Side-chain preferences in a nanobody designed against a DUF3892 protein

The target is a DUF3892 domain-containing protein from Bacillota: MDPNKAIIQSVHYGDGGISAVQFQDGRVVDIANAIAMTEAGLIEDVNTGKNREGQKTLRSYPDGDPSNNLSNLPRF

The starting binder is a nanobody (VHH) of 121 residues: QWQLVESGGGLVQAGGSLRLSCTASGFTFSDAHMAWYRQTAGNEREWVAFILASGEPFYAKSVKGRFTISRDNAKNTVYLQMNSLKPEDTAVYYCATILYDDDHGDLLKYWGQGTPVTVSS

Predicted structure:
């Protein structure tokens, strides 16, 4: 665990899935910016992947803790 | 060819201030997210500050309230204003750009050569 990394507290769903994330400090970023922040190493417990269309997606990091999976987070 | 050039590092006494600059070329700067990282001997590079292309800043907990990241798109430059410097801030500071390549779905991340900062007690 890196104490300097942001931690996602909750997620917002739009028509096409996750559209935004909220960090524990209350800041909200859209999914495109969250992907960029994840690639920069700023966000704990997530990584990026690609869907069948080759588009970057935000994915839970495989750490074996289901409580921090994106699908299990509170929604806003 | 993408190029990032850091400057502004040096020797400063604890409690002092420095302003780092990073000038970019070879890409559309206004579309890029920019970041500062730092590295001490024997350790991995650690994130310090990040600024979205839109200008919204984010900071590592260890520097929040003391460091300010900003950008000047007209000069293709990102800045790190470092105030209230401590000996533990001693490191080589690296500028980085973060671009998403829609065509290949890959992240493009490029680093500068680094600018050393020494904070003496």
């Amino acid at each position: 665990m890196d104490p300097n990394k942001a931690i996602i507290q909750s997620v917002h769903y739009g028509d096409g899935g996750i559209s935004a994330v909220q960090f524990q400090d209350g800041r909200v970023v859209d999914i495109a910016n969250a992907i960029a922040m994840t690639e920069a190493g700023l966000i704990e417990d997530v990584n990026t992947g690609k869907n069948r269309e080759g588009q970057k997606t935000l994915r839970s990091y495989p750490d074996g803790d289901p409580s921090n999976n994106l699908s299990n987070l509170p929604r806003f | 060819q993408w190029q990032l050039v850091e400057s502004g590092g040096g020797l400063v006494q604890a409690g002092g201030s420095l302003r780092l600059s990073c000038t970019a070329s070879g890409f559309t700067f206004s579309d890029a997210h920019m970041a500062w990282y730092r590295q001490t001997a024997g350790n991995e590079r650690e994130w310090v500050a990040f600024i979205l292309a839109s200008g919204e800043p984010f900071y590592a907990k260890s520097v929040k309230g003391r460091f300010t990241i900003s950008r000047d798109n007209a000069k293709n430059t990102v800045y790190l204003q470092m105030n209230s410097l401590k000996p533990e801030d001693t490191a080589v500071y690296y500028c980085a750009t973060i671009l998403y390549d829609d065509d290949h779905g890959d992240l493009l991340k490029y680093w500068g050569q680094g600018t050393p900062v020494t904070v003496s007690s």

The site centers on a target helix carrying Ala32, Asn33, Ala36, Met37, Glu39 and Ala40. Beside it, Phe23 and Val29 in strands and Leu42 in a loop extend a largely nonpolar surface, while Asn4, Asp25, Arg27, Lys50 and Lys56 offer polar partners. The starting binder meets this site with its three complementarity-determining regions (CDRs) and part of its framework.

Residues are numbered sequentially along each chain, without an antibody numbering scheme. All structures here are computer models, and the effects on binding are predicted from them rather than measured. Each trial is compared with the baseline, the best design up to that point.

1. F58P, in CDR2, is predicted to be strongly deleterious. The binder's Phe58 lies against the target's Phe23, Arg27, Val29 and Met37, whereas the proline variant cannot be placed reliably on the target. Proline removes the broad aromatic surface and constrains the backbone, and either change could be responsible.

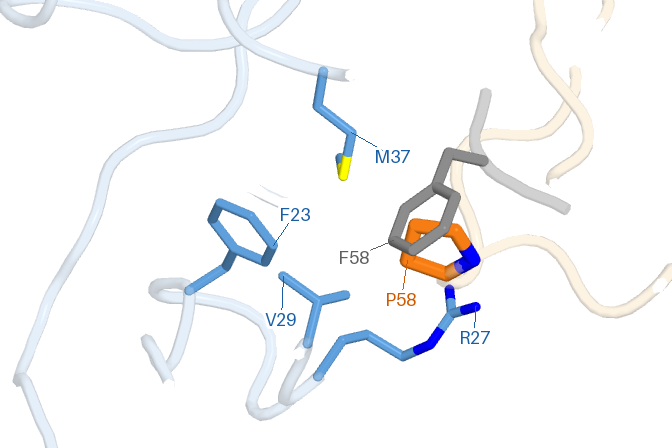
F58P laid onto the earlier design's pose, with the old side chain in gray, the new one in orange and the target's Phe23, Arg27, Val29 and Met37 in blue. These views use one predicted model apiece and draw its polar contacts as dashes; the discussion ignores those that don't recur across predictions.

2. F58W+I98F gives a better predicted binder and becomes the baseline. The binder's Trp58 keeps the contacts with the target's Phe23, Arg27 and Met37 and exchanges Val29 for Leu42. In CDR3, Phe98 rests on the target's Ala40 as isoleucine did, while the binder's His104 loses a backbone hydrogen bond to the target's Lys50. The larger side chains may cover nonpolar surface more fully, but neither mutation can be credited alone.

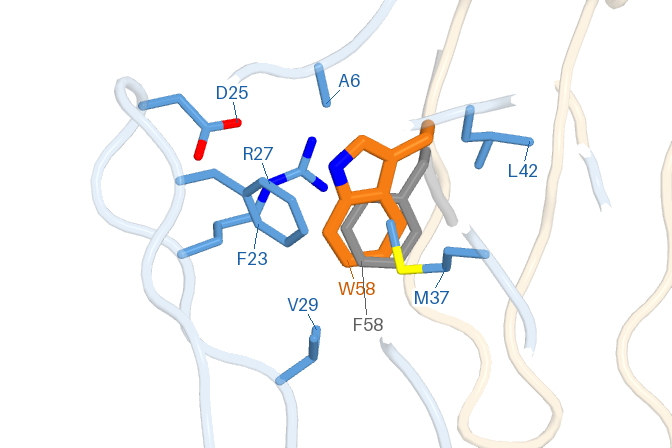
F58W with target residues including Phe23, Arg27, Met37 and Leu42.

3. W58V makes a far poorer predicted binder. The tryptophan spans the target's Phe23, Arg27, Met37 and Leu42, and with valine no convincing complex emerges. Valine is nonpolar but short, which suggests that hydrophobicity without reach is insufficient here.

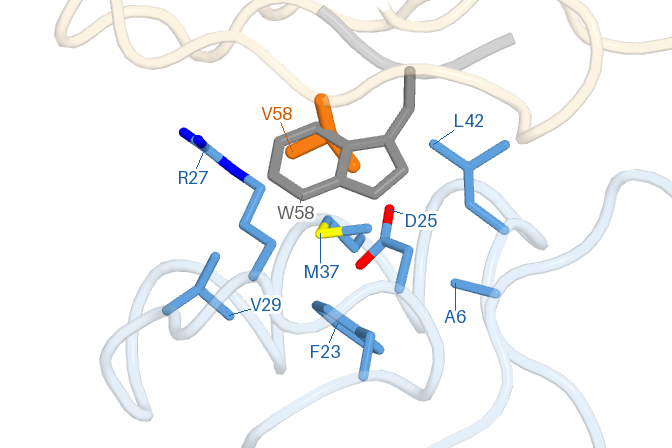
W58V beside the target's Phe23, Arg27, Met37 and Leu42.

4. W58E is predicted to be highly deleterious. The binder's position on the target becomes uncertain. Glutamate could in principle pair with the target's Arg27, but it removes the ring and would bring a charge near Phe23 and Met37, where shedding water is probably costly.

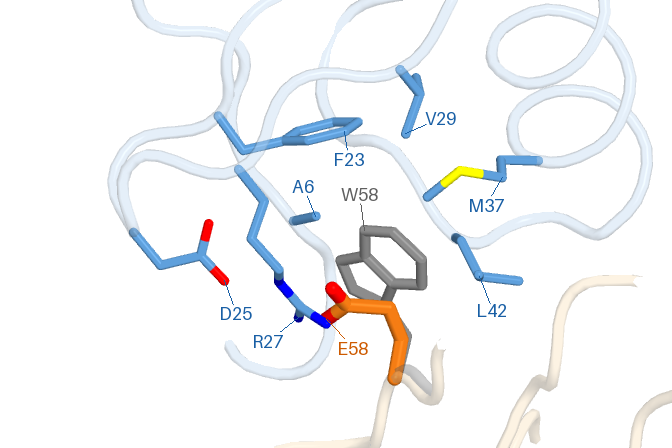
W58E laid onto the earlier pose, near the target's Phe23, Asp25, Arg27 and Met37.

5. With H33F, in CDR1, the design is a much poorer predicted binder. In the baseline, the binder's His33 forms a hydrogen bond to the target's Asn33, and the variant has no dependable bound model. Phenylalanine keeps a flat ring but lacks histidine's nitrogens, so lost polarity or added bulk may be the cause.

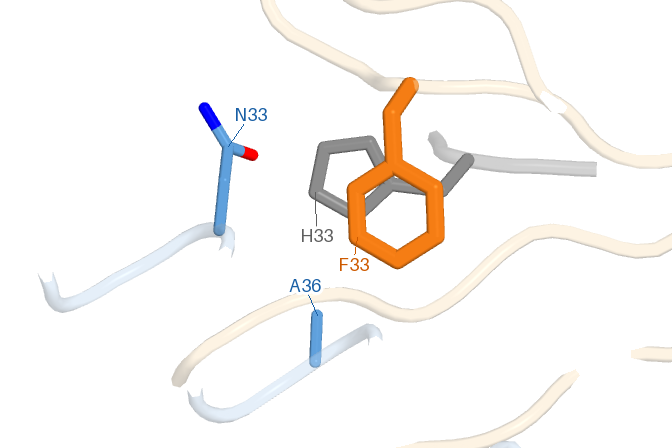
H33F with the target's Asn33 and Ala36.

6. W58S is predicted to be severely deleterious. No clear binding arrangement remains. A small, polar serine presumably leaves bare the patch around the target's Phe23 and Met37 that tryptophan covers.

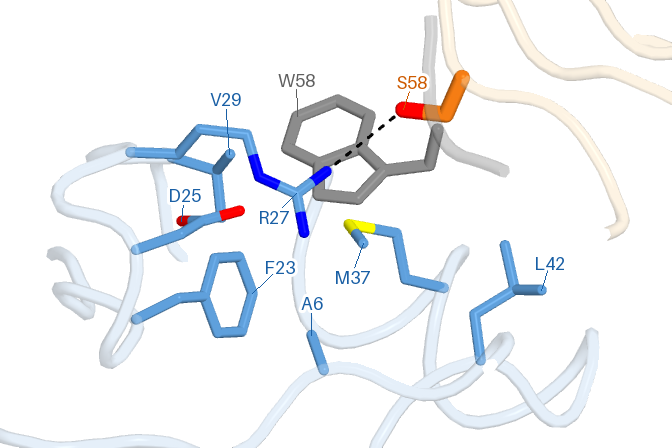
W58S near the target's Phe23, Arg27, Met37 and Leu42.

7. L107Y, in CDR3, is predicted to be beneficial and joins the baseline. The binder's Leu107 touches the target's Ala36 and Glu39, whereas Tyr107 stays against Ala36 and forms a hydrogen bond to the backbone of Ala32. Tyrosine seems to suit this helix because small alanines let a ring lie close and a hydroxyl reach the main chain. Next door, the binder's Asp106 shifts its salt bridge from the target's Lys50 to Lys56 and comes near the similarly charged Glu39.

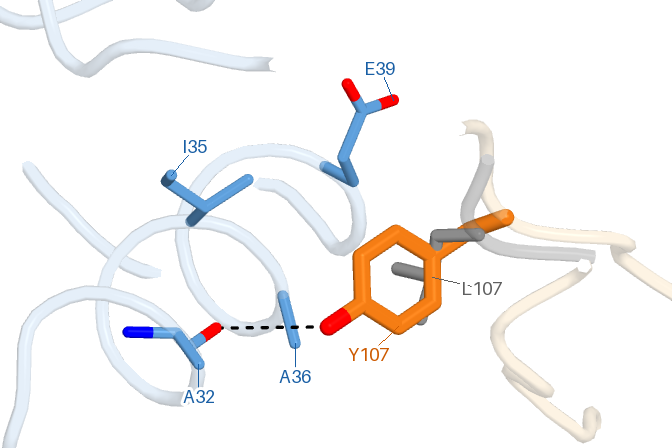
L107Y with the target's Ala32, Ile35, Ala36 and Glu39.

8. L52N, in CDR2, yields a far poorer predicted binder. The binder's Leu52 sits against the target's Asn33, and the variant cannot be positioned with confidence. Although that partner is polar, the position appears to need a sizable nonpolar side chain, which asparagine does not supply.

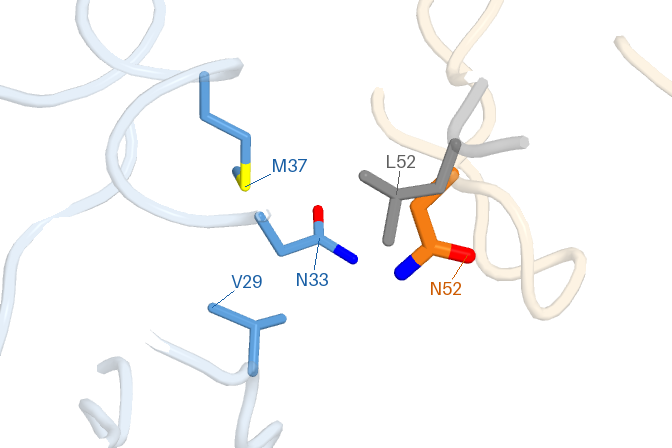
L52N with the target's Val29, Asn33 and Met37.

9. E56A+D106F is predicted to be strongly deleterious. In CDR2, the binder's Glu56 forms a salt bridge with the target's Arg27, while Ala56 makes no lasting contact. In CDR3, Phe106 touches the target's Ala36 in place of the aspartate's salt bridge to Lys56. The binder's Tyr107 also loses its hydrogen bond, and its Lys109 loses packing and a salt bridge with the target's Glu39. These losses apparently outweigh a regained hydrogen bond from the binder's His33 to the target's Asn33, though the share of each mutation is unknown.

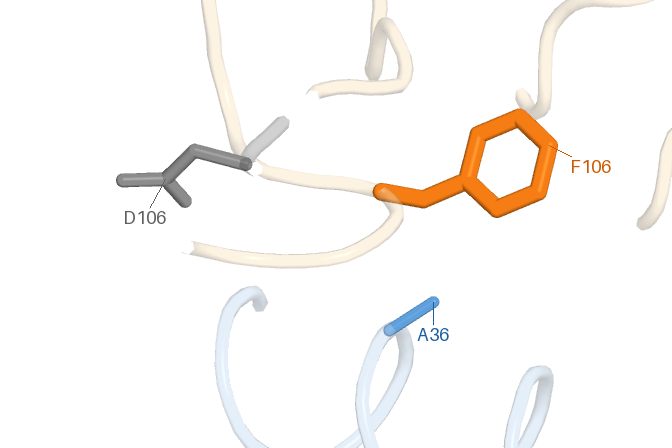
D106F beside the target's Ala36, with the old binder laid onto the new pose.

10. Y59Q, in CDR2, is predicted to be roughly neutral, and the baseline keeps tyrosine. The binder's Tyr59 only grazes the target's Asn4, and glutamine finds no regular partner. There seems to be little at this position for the mutation to disturb.

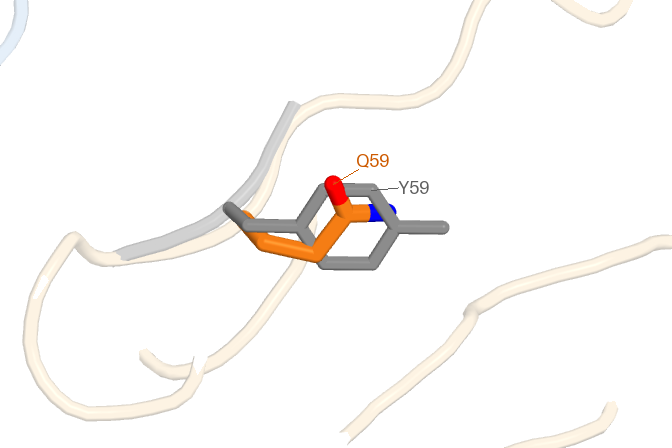
Y59Q, with no target residue close enough to be drawn.

11. H33Q produces a much poorer predicted binder. The binder's His33 now only brushes the target's Asn33 and Ala36, yet the glutamine variant gives no reliable complex. Such slight contacts do not explain the result. With trial 5, it suggests that neither a ring nor a polar group alone replaces histidine.

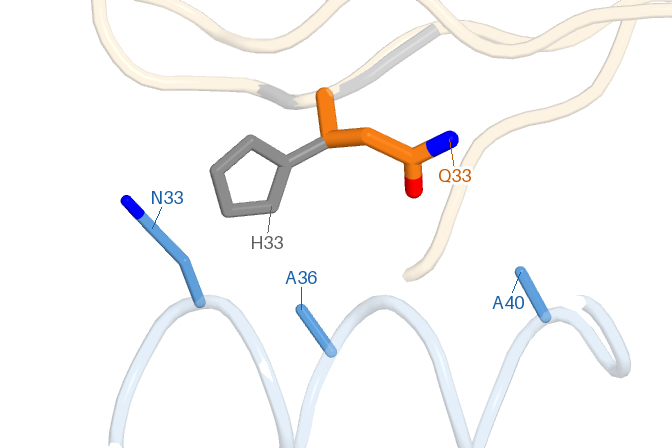
H33Q laid onto the earlier pose, with the target's Asn33, Ala36 and Ala40.

12. F50R+D106N is predicted to be highly deleterious. The binder's Phe50, in CDR2, covers the target's Met37, Ala40 and Leu42, and its Asp106 pairs with the target's Lys56. The variant has no well-defined placement. Arginine would put a charge on a nonpolar patch and asparagine would remove a salt bridge, so either or both may be at fault.

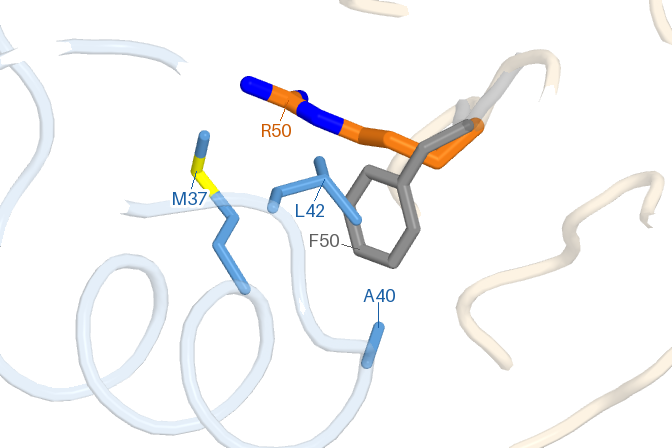
F50R laid onto the earlier pose, with the target's Met37, Ala40 and Leu42.

13. The W58Q+Y59N variant is a far poorer predicted binder. Its bound arrangement is unresolved. Loss of the binder's well-packed Trp58 is the likelier cause, since its Tyr59 hardly meets the target, but this trial cannot separate the two.

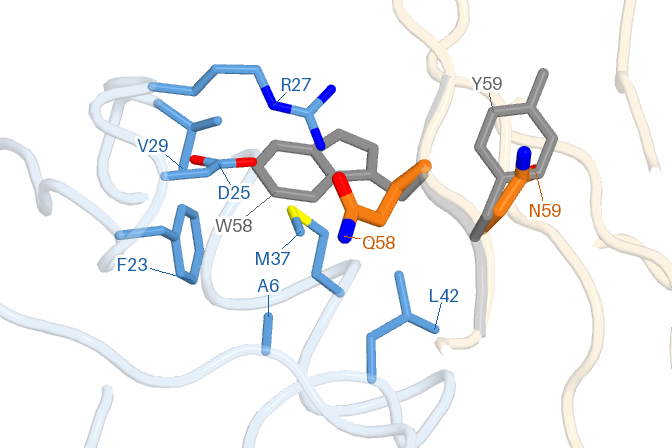
W58Q+Y59N laid onto the earlier pose, near the target's Phe23, Arg27, Met37 and Leu42.

14. W58Q alone is predicted to be severely deleterious. Again no trustworthy complex forms, so this mutation is enough to cause a large loss without Y59N. A flexible, polar amide seems no substitute for an aromatic face against the target's Phe23 and Met37.

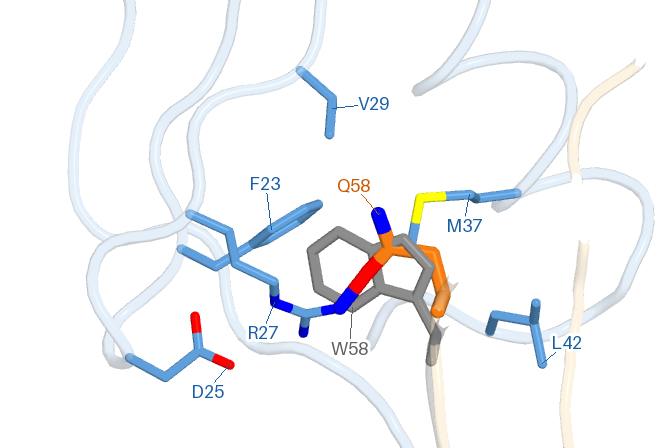
W58Q with target residues including Phe23, Arg27, Met37 and Leu42.

15. L52V leaves a much poorer predicted binder. Leucine reaches the target's Asn33, whereas the valine variant has no secure placement. Valine is still hydrophobic, but it is shorter and branches next to the backbone, so size and shape probably matter here too.

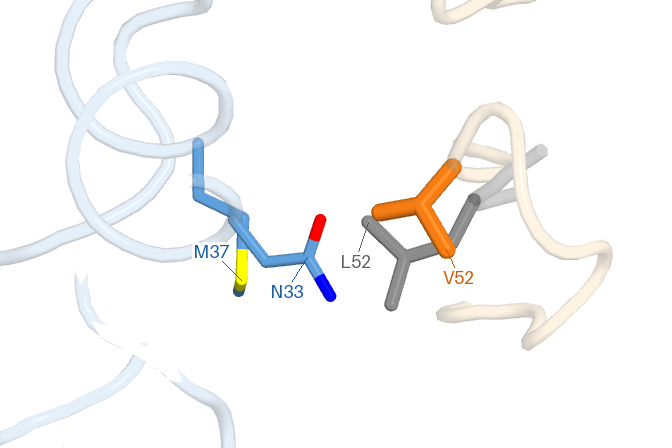
L52V with the target's Asn33 and Met37.

16. F50Y is predicted to be strongly deleterious. The binder gains only a hydroxyl, yet its position on the target is no longer clear. The original ring lies among the target's Met37, Ala40 and Leu42, where a hydroxyl may be crowded or buried without a hydrogen-bond partner.

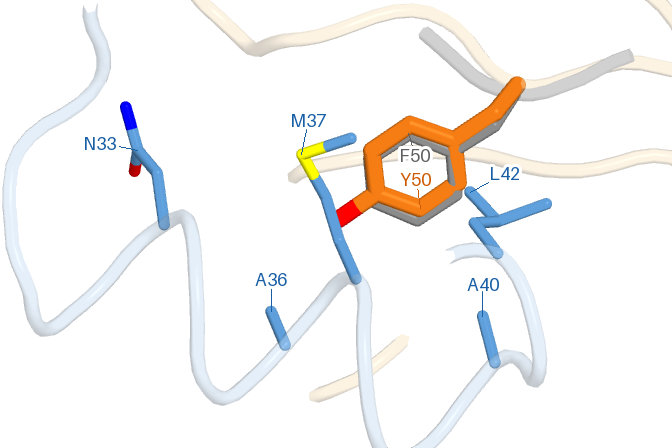
F50Y with the target's Asn33, Ala36, Met37, Ala40 and Leu42.

17. L52F is predicted to be beneficial and is carried forward. The binder's Phe52 keeps the contact with the target's Asn33 and extends to Met37, consistent with a preference for nonpolar bulk. Its neighbors adjust: Phe50 leaves the target's Met37, and Trp58 leaves the target's Leu42. The binder's Glu56 also loses its salt bridge to the target's Arg27, which now lies near the binder's positively charged Lys64. The new packing apparently outweighs these costs.

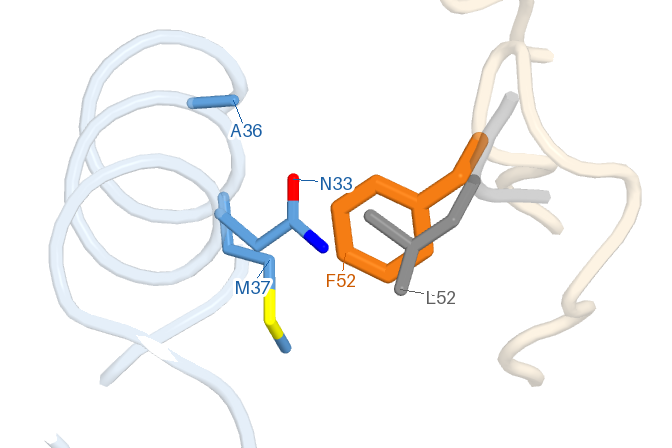
L52F with the target's Asn33, Ala36 and Met37.

The best design carries L52F+F58W+I98F+L107Y and is a far better predicted binder than the start, with a confidently modelled interface: QWQLVESGGGLVQAGGSLRLSCTASGFTFSDAHMAWYRQTAGNEREWVAFIFASGEPWYAKSVKGRFTISRDNAKNTVYLQMNSLKPEDTAVYYCATFLYDDDHGDYLKYWGQGTPVTVSS

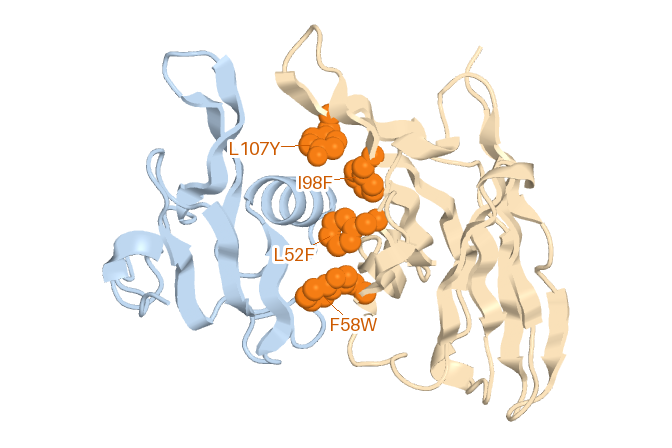
The whole final complex, with the target in pale blue, the binder in pale orange and the side chains that differ from the start as orange spheres.

For this target, the predictions favor an aromatic cluster in the binder's CDR2: Phe50 on the target's Ala40 and Leu42, Phe52 on its Asn33 and Met37, and Trp58 on its Phe23, Arg27 and Met37. Binder position 58 appears to need a large aromatic ring, position 52 a bulky nonpolar side chain and position 50 a ring without a hydroxyl. Histidine is preferred at position 33, while position 59 tolerates glutamine.

In CDR3, the predictions favor Tyr107 against the target's Ala36 and Glu39, together with Phe98 on its Glu39 and Ala40, although I98F is never tested alone. The binder's Asp106 and Lys109 form salt bridges with the target's Lys56 and Glu39, respectively. The unchanged framework adds packing from Trp47 and hydrogen bonds from Tyr37 to the target's Ala40 and from the backbone of Lys61 and Ser62 to the target's Asn4. The models argue against shortening side chains in the aromatic cluster, against putting proline, polar groups or charges into it, and against replacing the binder's Glu56 and Asp106 together with nonpolar residues.